Q: The target is a histidine kinase from Actinomycetes: MIDELRRLVHGMMPAALLERGLVAATEDLVDRVPIPTDLDVDAAADRLPPAVESTAYFVVAESLANAVKHARASALAVRLGRVDGLLRIEVRDDGVGGARIGGRGLRGMADRVDALGGQLSVDSPLDQGTRIVADVPCGS

The starting nanobody, numbered sequentially along its chain, is: QVQLVESGGALVQPGGSLRLSCAASGFTVSAFSPRWYRQAPGKEREWVAGMSGDGDRLSYEDSVKGRFTISRDDARNTVYLQMNSLKPEDTAVYYCNVFAGRDYWGQGTQVTVSS

Modelled complex:
């Protein structure tokens, strides 16, 4: 599972994303995480532009990998929703916190989100877990 | 159904002690990382103390270190906050919180420290 997530962040796209879309691919990711993970997906988070879907998938995969590797979390949550023409991706853990934009792959996430005109934010106070939110323009 | 119920809040004099309880139902508290928060009138809710899911890391906000202790009783599925050497600035509604895929909060219990 960790190796598959790392291969994804290095540019490989899973067949599930290409064949079945963002929602199915995210379900597959969450199923492989060894920590209880709640997934909440808005029905409107399908049939998005390919660049938006691949960026969203990257954000989810990298955030989950960070949580598994670094957070010592007991629970995770992933949310995909569509709000006012934006795809909102949220990944949260209840771990040790302390993440910063400049570390743990968060710079790469921010860069990819920025490239699509979106915004990434990180709220990670020590001992209070980490919340990563990306808003990516997705039209209409 | 998941519930958190706080109790033990009271009016006490400065220097006094209280123990708050947070009884959990619908889930096993030892599987998650319980936290205590408080909210004074007119202020934002602030974190006070936390415990890691495995129980081996306890953490506290600076102003309560050495005075407050978080603990849990797994047999009773309950989290505690022992508060000693209470000060007027500790006056607040105290909430327990567990993240179990979603945030769960109790109703809060009022602590008032007043001479």

A: Every structure and every shift in binding discussed here is computed, not measured.

Q: The first variant changes the binder's A to G at position 31, R to K at position 57 and D to T at position 103. What do you predict for target engagement?

A: Probably far weaker engagement, with no reliable pose. In the starting binder, R57 in CDR2 forms a salt bridge with target D127, D103 in CDR3 forms one with target R92, and A31 in CDR1 just brushes target S74. Lysine shortens the reach at 57 and threonine removes the charge at 103, so either bridge could suffer.

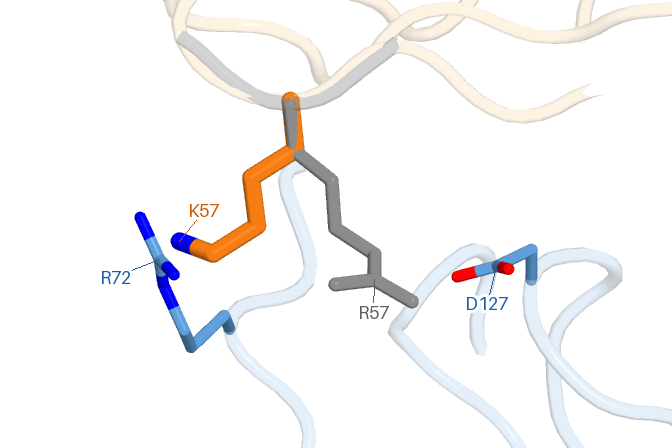
R to K at position 57 is laid onto the starting pose, with the old side chain gray, the new one orange, and target R72 and D127 blue. Each close-up shows one of several predicted models, with close polar atoms joined by dashes; the description keeps to bonds found in a majority of the models.

Q: True or false: relative to the parent sequence, our best so far, R to D at position 57, F to D at position 99 and G to M at position 101 would favor binding.

A: False; they are predicted to disfavor it greatly, and no dependable complex emerges. The parent's F99 lies against target A75, L76, A77, R92, D93 and D94, while its G101 backbone hydrogen-bonds to target R79. Aspartates would replace that aromatic packing with a charge and confront target D127 with another acid, both plausible costs.

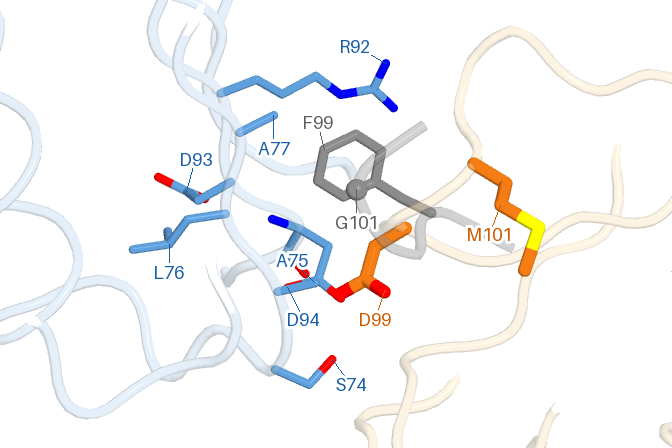
F to D at position 99 and G to M at position 101 are overlaid on the parent's pose near target A75, L76, A77 and R92.

Q: After R to Q at position 35, F to Y at position 99 and G to R at position 101, how well does this nanobody bind?

A: Probably far less well, and its placement is uncertain. The parent's R35 hydrogen-bonds to the backbone of target D94 and D127 and rests against Q128. Glutamine may fall short of these, though a new hydroxyl at 99 or a positive charge near target R79 could also hurt.

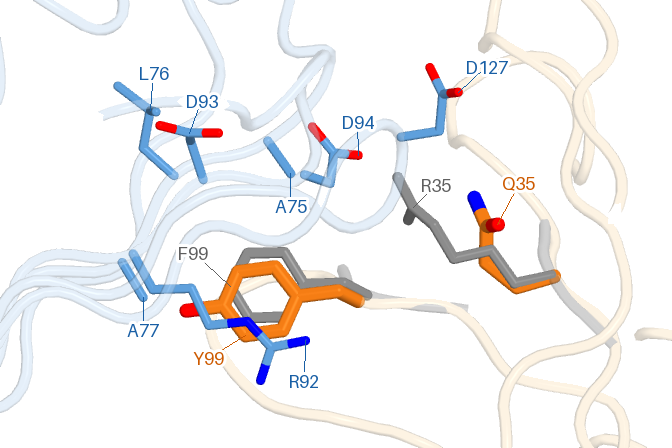
F to Y at position 99 and R to Q at position 35 are overlaid near target A75, R92, D94 and D127.

Q: Predict the consequence of S to R at position 59.

A: Probably much weaker engagement, without a convincing pose. The binder's small S59 sits against target D127. Arginine might seem a good partner for that acid, but there may be no room for it.

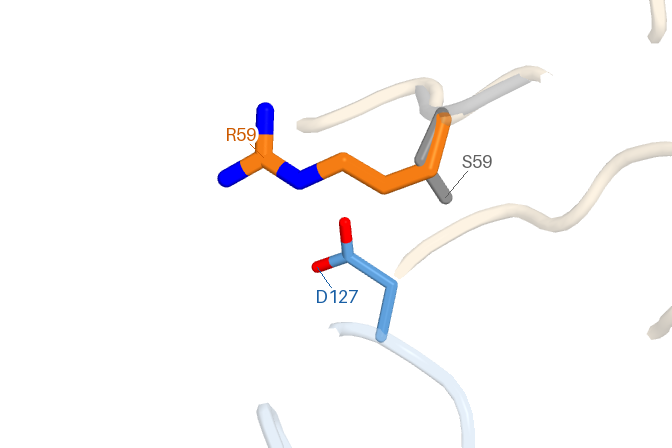
S to R at position 59 is overlaid beside target D127.

Q: True or false: A to L at position 100, G to N at position 101 and D to N at position 103 would favor binding.

A: False; predicted binding falls sharply, and the new contacts are unclear. The parent's A100 only grazes target A75, and its G101 bonds through the backbone. Asparagine at 103 cannot keep the salt bridge to target R92, a possible cause that these combined edits don't isolate.

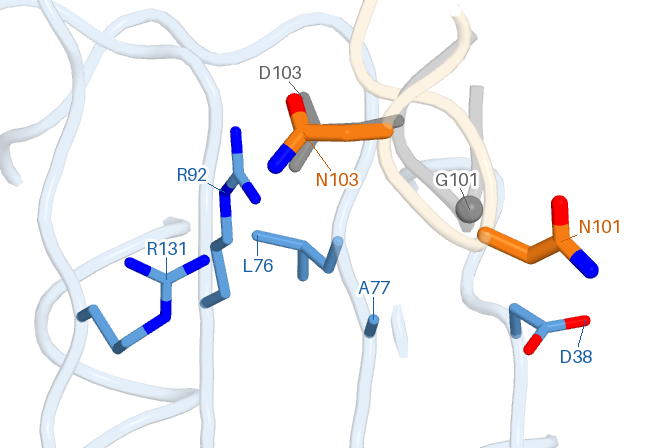
G to N at position 101 and D to N at position 103 are overlaid near target D38, A77, R92 and R131.

Q: How well does it bind after G to L at position 101 alone?

A: Probably far less well, with no trustworthy pose. Leucine may disturb the loop's backbone hydrogen bond to target R79, but the contacts don't show why it would.

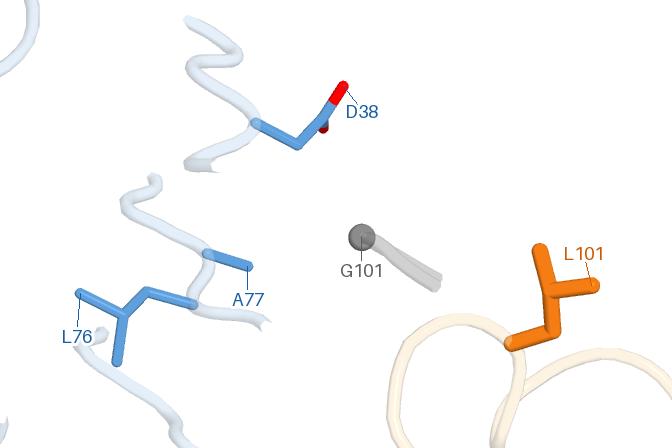
G to L at position 101 is overlaid near target D38, L76 and A77.

Q: Predict engagement after F to H at position 32, D to W at position 56 and R to Y at position 102.

A: Probably about unchanged, so the parent sequence stays. Position 32 trades packing against target A75 for a faint touch on S74, and position 56 loses its salt bridge to target R72. Meanwhile, binder R102, which sits near the like-charged target R79, gives way to a tyrosine that lies against R79 and hydrogen-bonds to target D40. Gains and losses may cancel.

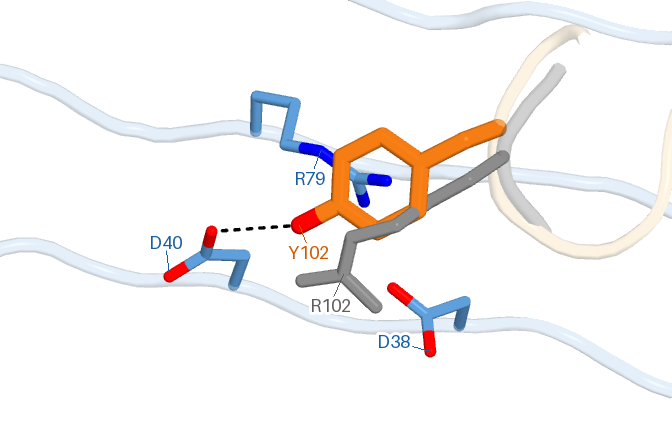
R to Y at position 102 is shown with target D38, D40 and R79.

Q: True or false: F to P at position 32 would favor binding.

A: False; it is expected to weaken binding, and the pose becomes doubtful. Proline removes the ring that meets target A75 and may distort CDR1 by restricting its backbone.

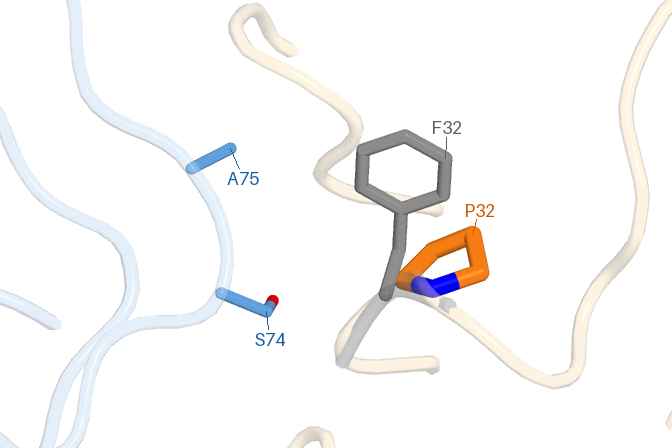
F to P at position 32 is overlaid beside target S74 and A75.

Q: After R to Y at position 57, how well does it bind?

A: Probably better than before, and this becomes the parent sequence. The salt bridge to target D127 becomes a hydrogen bond, and the ring settles against target V96 and D127. Tyrosine seems to suit a spot where a nonpolar side chain adjoins an acid, even though binder F99 loses touch with target D93.

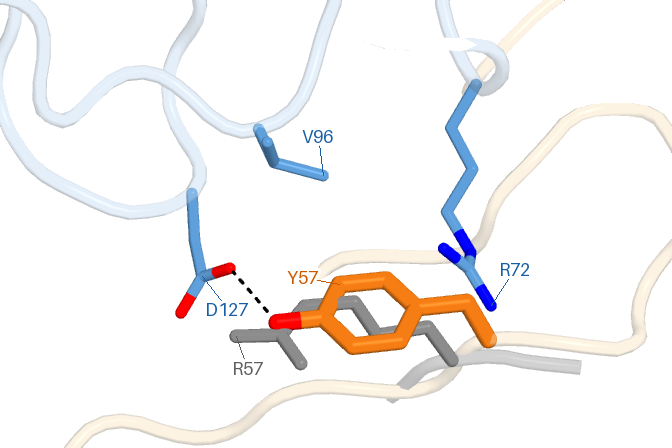
R to Y at position 57 is shown with target R72, V96 and D127.

Q: Predict the consequence of F to M at position 32, R to P at position 35 and Y to F at position 57.

A: Probably far weaker engagement, with no clear docking arrangement. Proline cannot supply R35's hydrogen bonds to the backbone of target D94, G95 and D127, and phenylalanine lacks the hydroxyl for bonding to D127. Either loss could matter, as could removing the ring beside target A75.

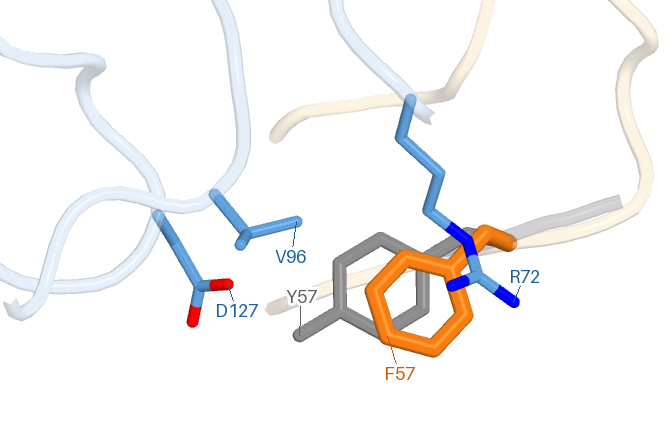
Y to F at position 57 is overlaid near target R72, V96 and D127.

Q: True or false: Y to R at position 57, S to R at position 59 and F to V at position 99 would favor binding.

A: False; modelled binding is much poorer, and the binder cannot be placed reliably. Tyrosine's packing against target V96 is given up, and arginine at 59 is already unfavorable alone. Valine probably also covers less of the target patch from A75 to A77.

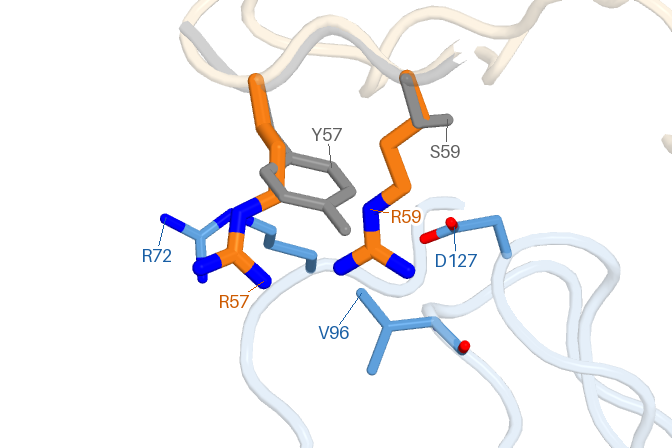
Y to R at position 57 and S to R at position 59 are overlaid near target R72, V96 and D127.

Q: How well does it bind after Y to W at position 57, S to D at position 59 and F to S at position 99?

A: Probably far less well, with an unresolved pose. Tryptophan lacks tyrosine's hydroxyl, aspartate may repel target D127, and serine offers little of F99's broad packing surface. Their shares can't be separated.

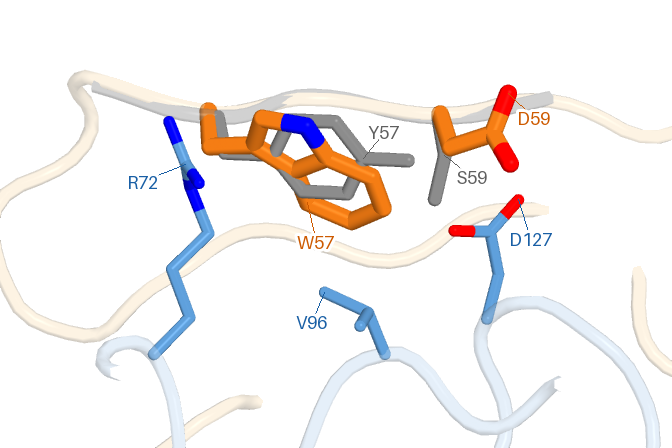
Y to W at position 57 and S to D at position 59 are overlaid near target R72, V96 and D127.

Q: Predict engagement after A to T at position 31, S to N at position 33 and G to Y at position 101.

A: Probably stronger, and all three edits enter the parent sequence. Where binder S33 hydrogen-bonds to target S74, N33 holds S74 through its own backbone, bonds to the backbone of target R72 and D94, and rests against D94. Its longer amide seems suited to those exposed backbone groups. Binder Y101 keeps the backbone bond to target R79 and adds packing against P36, T37, D38 and A75. Position 31 still only skims target S74, and binder F99 loses target A77. No single edit can take the credit.

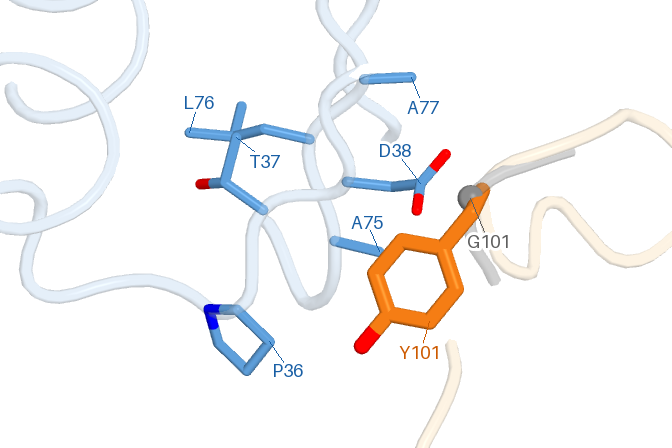
G to Y at position 101 is shown with target P36, T37, D38 and A75.

Q: True or false: T to G at position 31, A to L at position 100 and Y to G at position 101 would favor binding.

A: True, by prediction, and this variant becomes the parent sequence. Glycine at 101 gives up tyrosine's packing but keeps the backbone bond to target R79. Binder G31, like threonine, hardly meets target S74, while L100 grazes target A75 where alanine has no steady contact. Binder F32 and N33 both gain packing against target S74. The loops may seat better, but the contacts don't fully explain the gain.

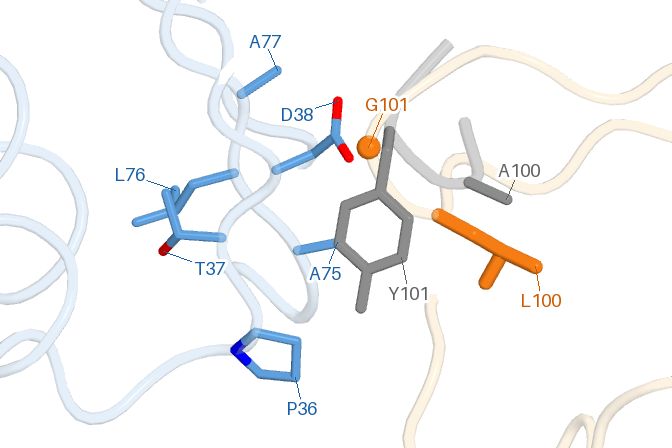
Y to G at position 101 and A to L at position 100 are shown with target P36, T37, D38 and A75.

Q: After F to Y at position 32, N to R at position 33 and R to D at position 35, how well does it bind?

A: Probably far less well, and no credible pose is found. The parent's F32 leans on target S74, while its N33 and R35 between them bond to the backbone of target R72, D94, G95 and D127. Arginine may be too long at 33, and aspartate at 35 cannot donate hydrogen bonds to backbone carbonyls.

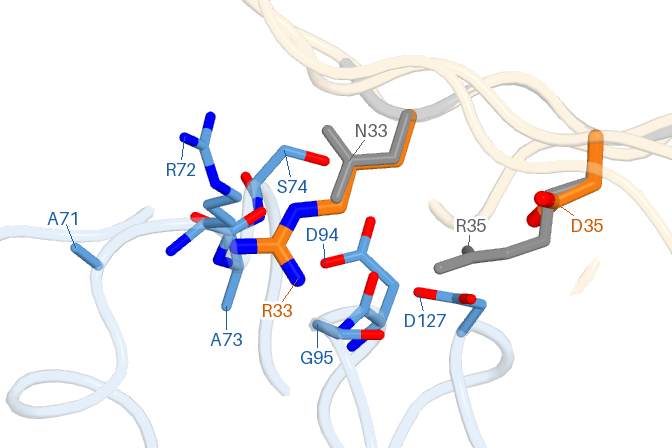
N to R at position 33 and R to D at position 35 are overlaid near target R72, S74, D94, G95 and D127.

Q: Predict the consequence of D to T at position 103 alone.

A: Probably much weaker engagement, with the binder's placement in doubt. Neutral threonine cannot form the salt bridge to target R92, and since nothing else changes, that pairing appears important.

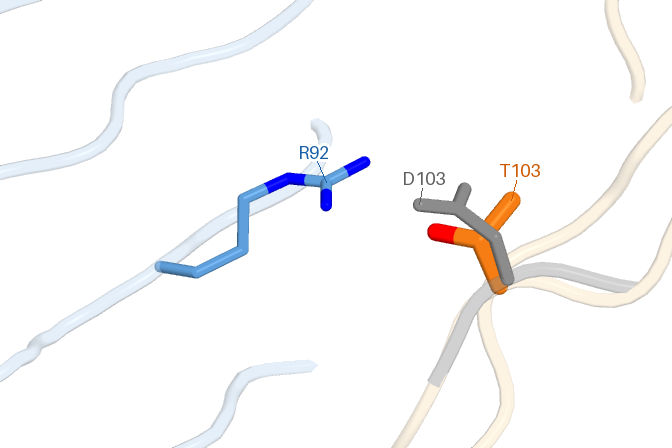
D to T at position 103 is overlaid beside target R92.

Q: True or false: G to F at position 31, F to I at position 32 and F to W at position 99 would favor binding.

A: False; computed binding is far worse. Position 31 still just brushes target S74, and isoleucine at 32 reduces packing against S74 to a light touch. Yet W99 keeps phenylalanine's partners and adds target D93, and binder D54 gains a salt bridge to target R72. The contacts don't explain so large a drop.

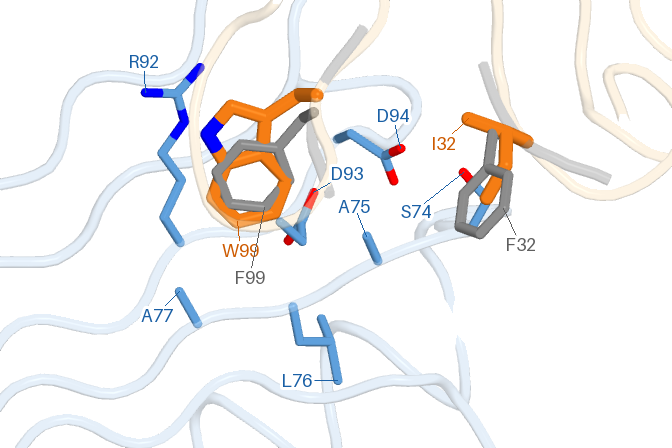
F to W at position 99 and F to I at position 32 are shown with target S74 through A77 and R92 through D94.

Q: Which design comes out best overall?

A: The one carrying A to G at position 31, S to N at position 33, R to Y at position 57 and A to L at position 100. It is predicted to bind far better than the start, with a confidently modelled interface.

Its sequence is: QVQLVESGGALVQPGGSLRLSCAASGFTVSGFNPRWYRQAPGKEREWVAGMSGDGDYLSYEDSVKGRFTISRDDARNTVYLQMNSLKPEDTAVYYCNVFLGRDYWGQGTQVTVSS

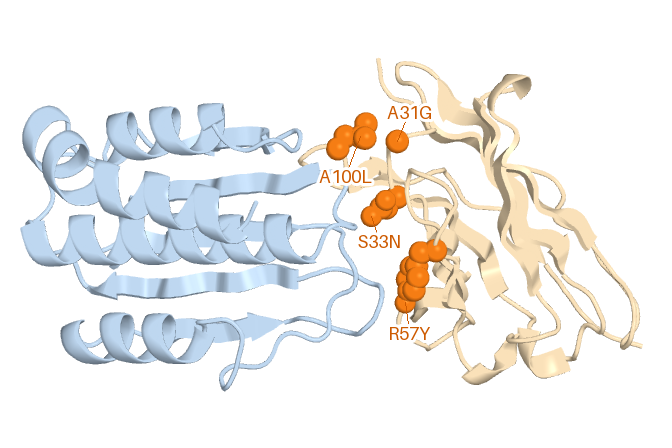
The whole final complex shows the target in pale blue and the binder in pale orange, with side chains that differ from the start as orange spheres.

Q: What does this target want from a binder?

A: The predictions favor CDR1 side chains that hydrogen-bond to the target's loop backbone: asparagine at 33 for R72 and D94, and arginine at 35 for D94, G95 and D127. Around target D127, they favor tyrosine at 57, which combines a hydrogen bond with packing that extends to R72 and V96, and a small serine at 59. The binder's framework W47 also lies against target D127 and Q128, though no variant tests it.

In CDR3, they favor phenylalanine at 99 across the target's strands and aspartate at 103 opposite target R92. Position 101 bonds to target R79 through its backbone, with glycine in the best design and tyrosine tolerated alongside other edits.

The clearest things to avoid, each predicted to weaken binding alone, are proline at 32, arginine at 59, leucine at 101 and threonine at 103. The preferences at 33, 35 and 99 are less certain, because those positions change only in combination with others.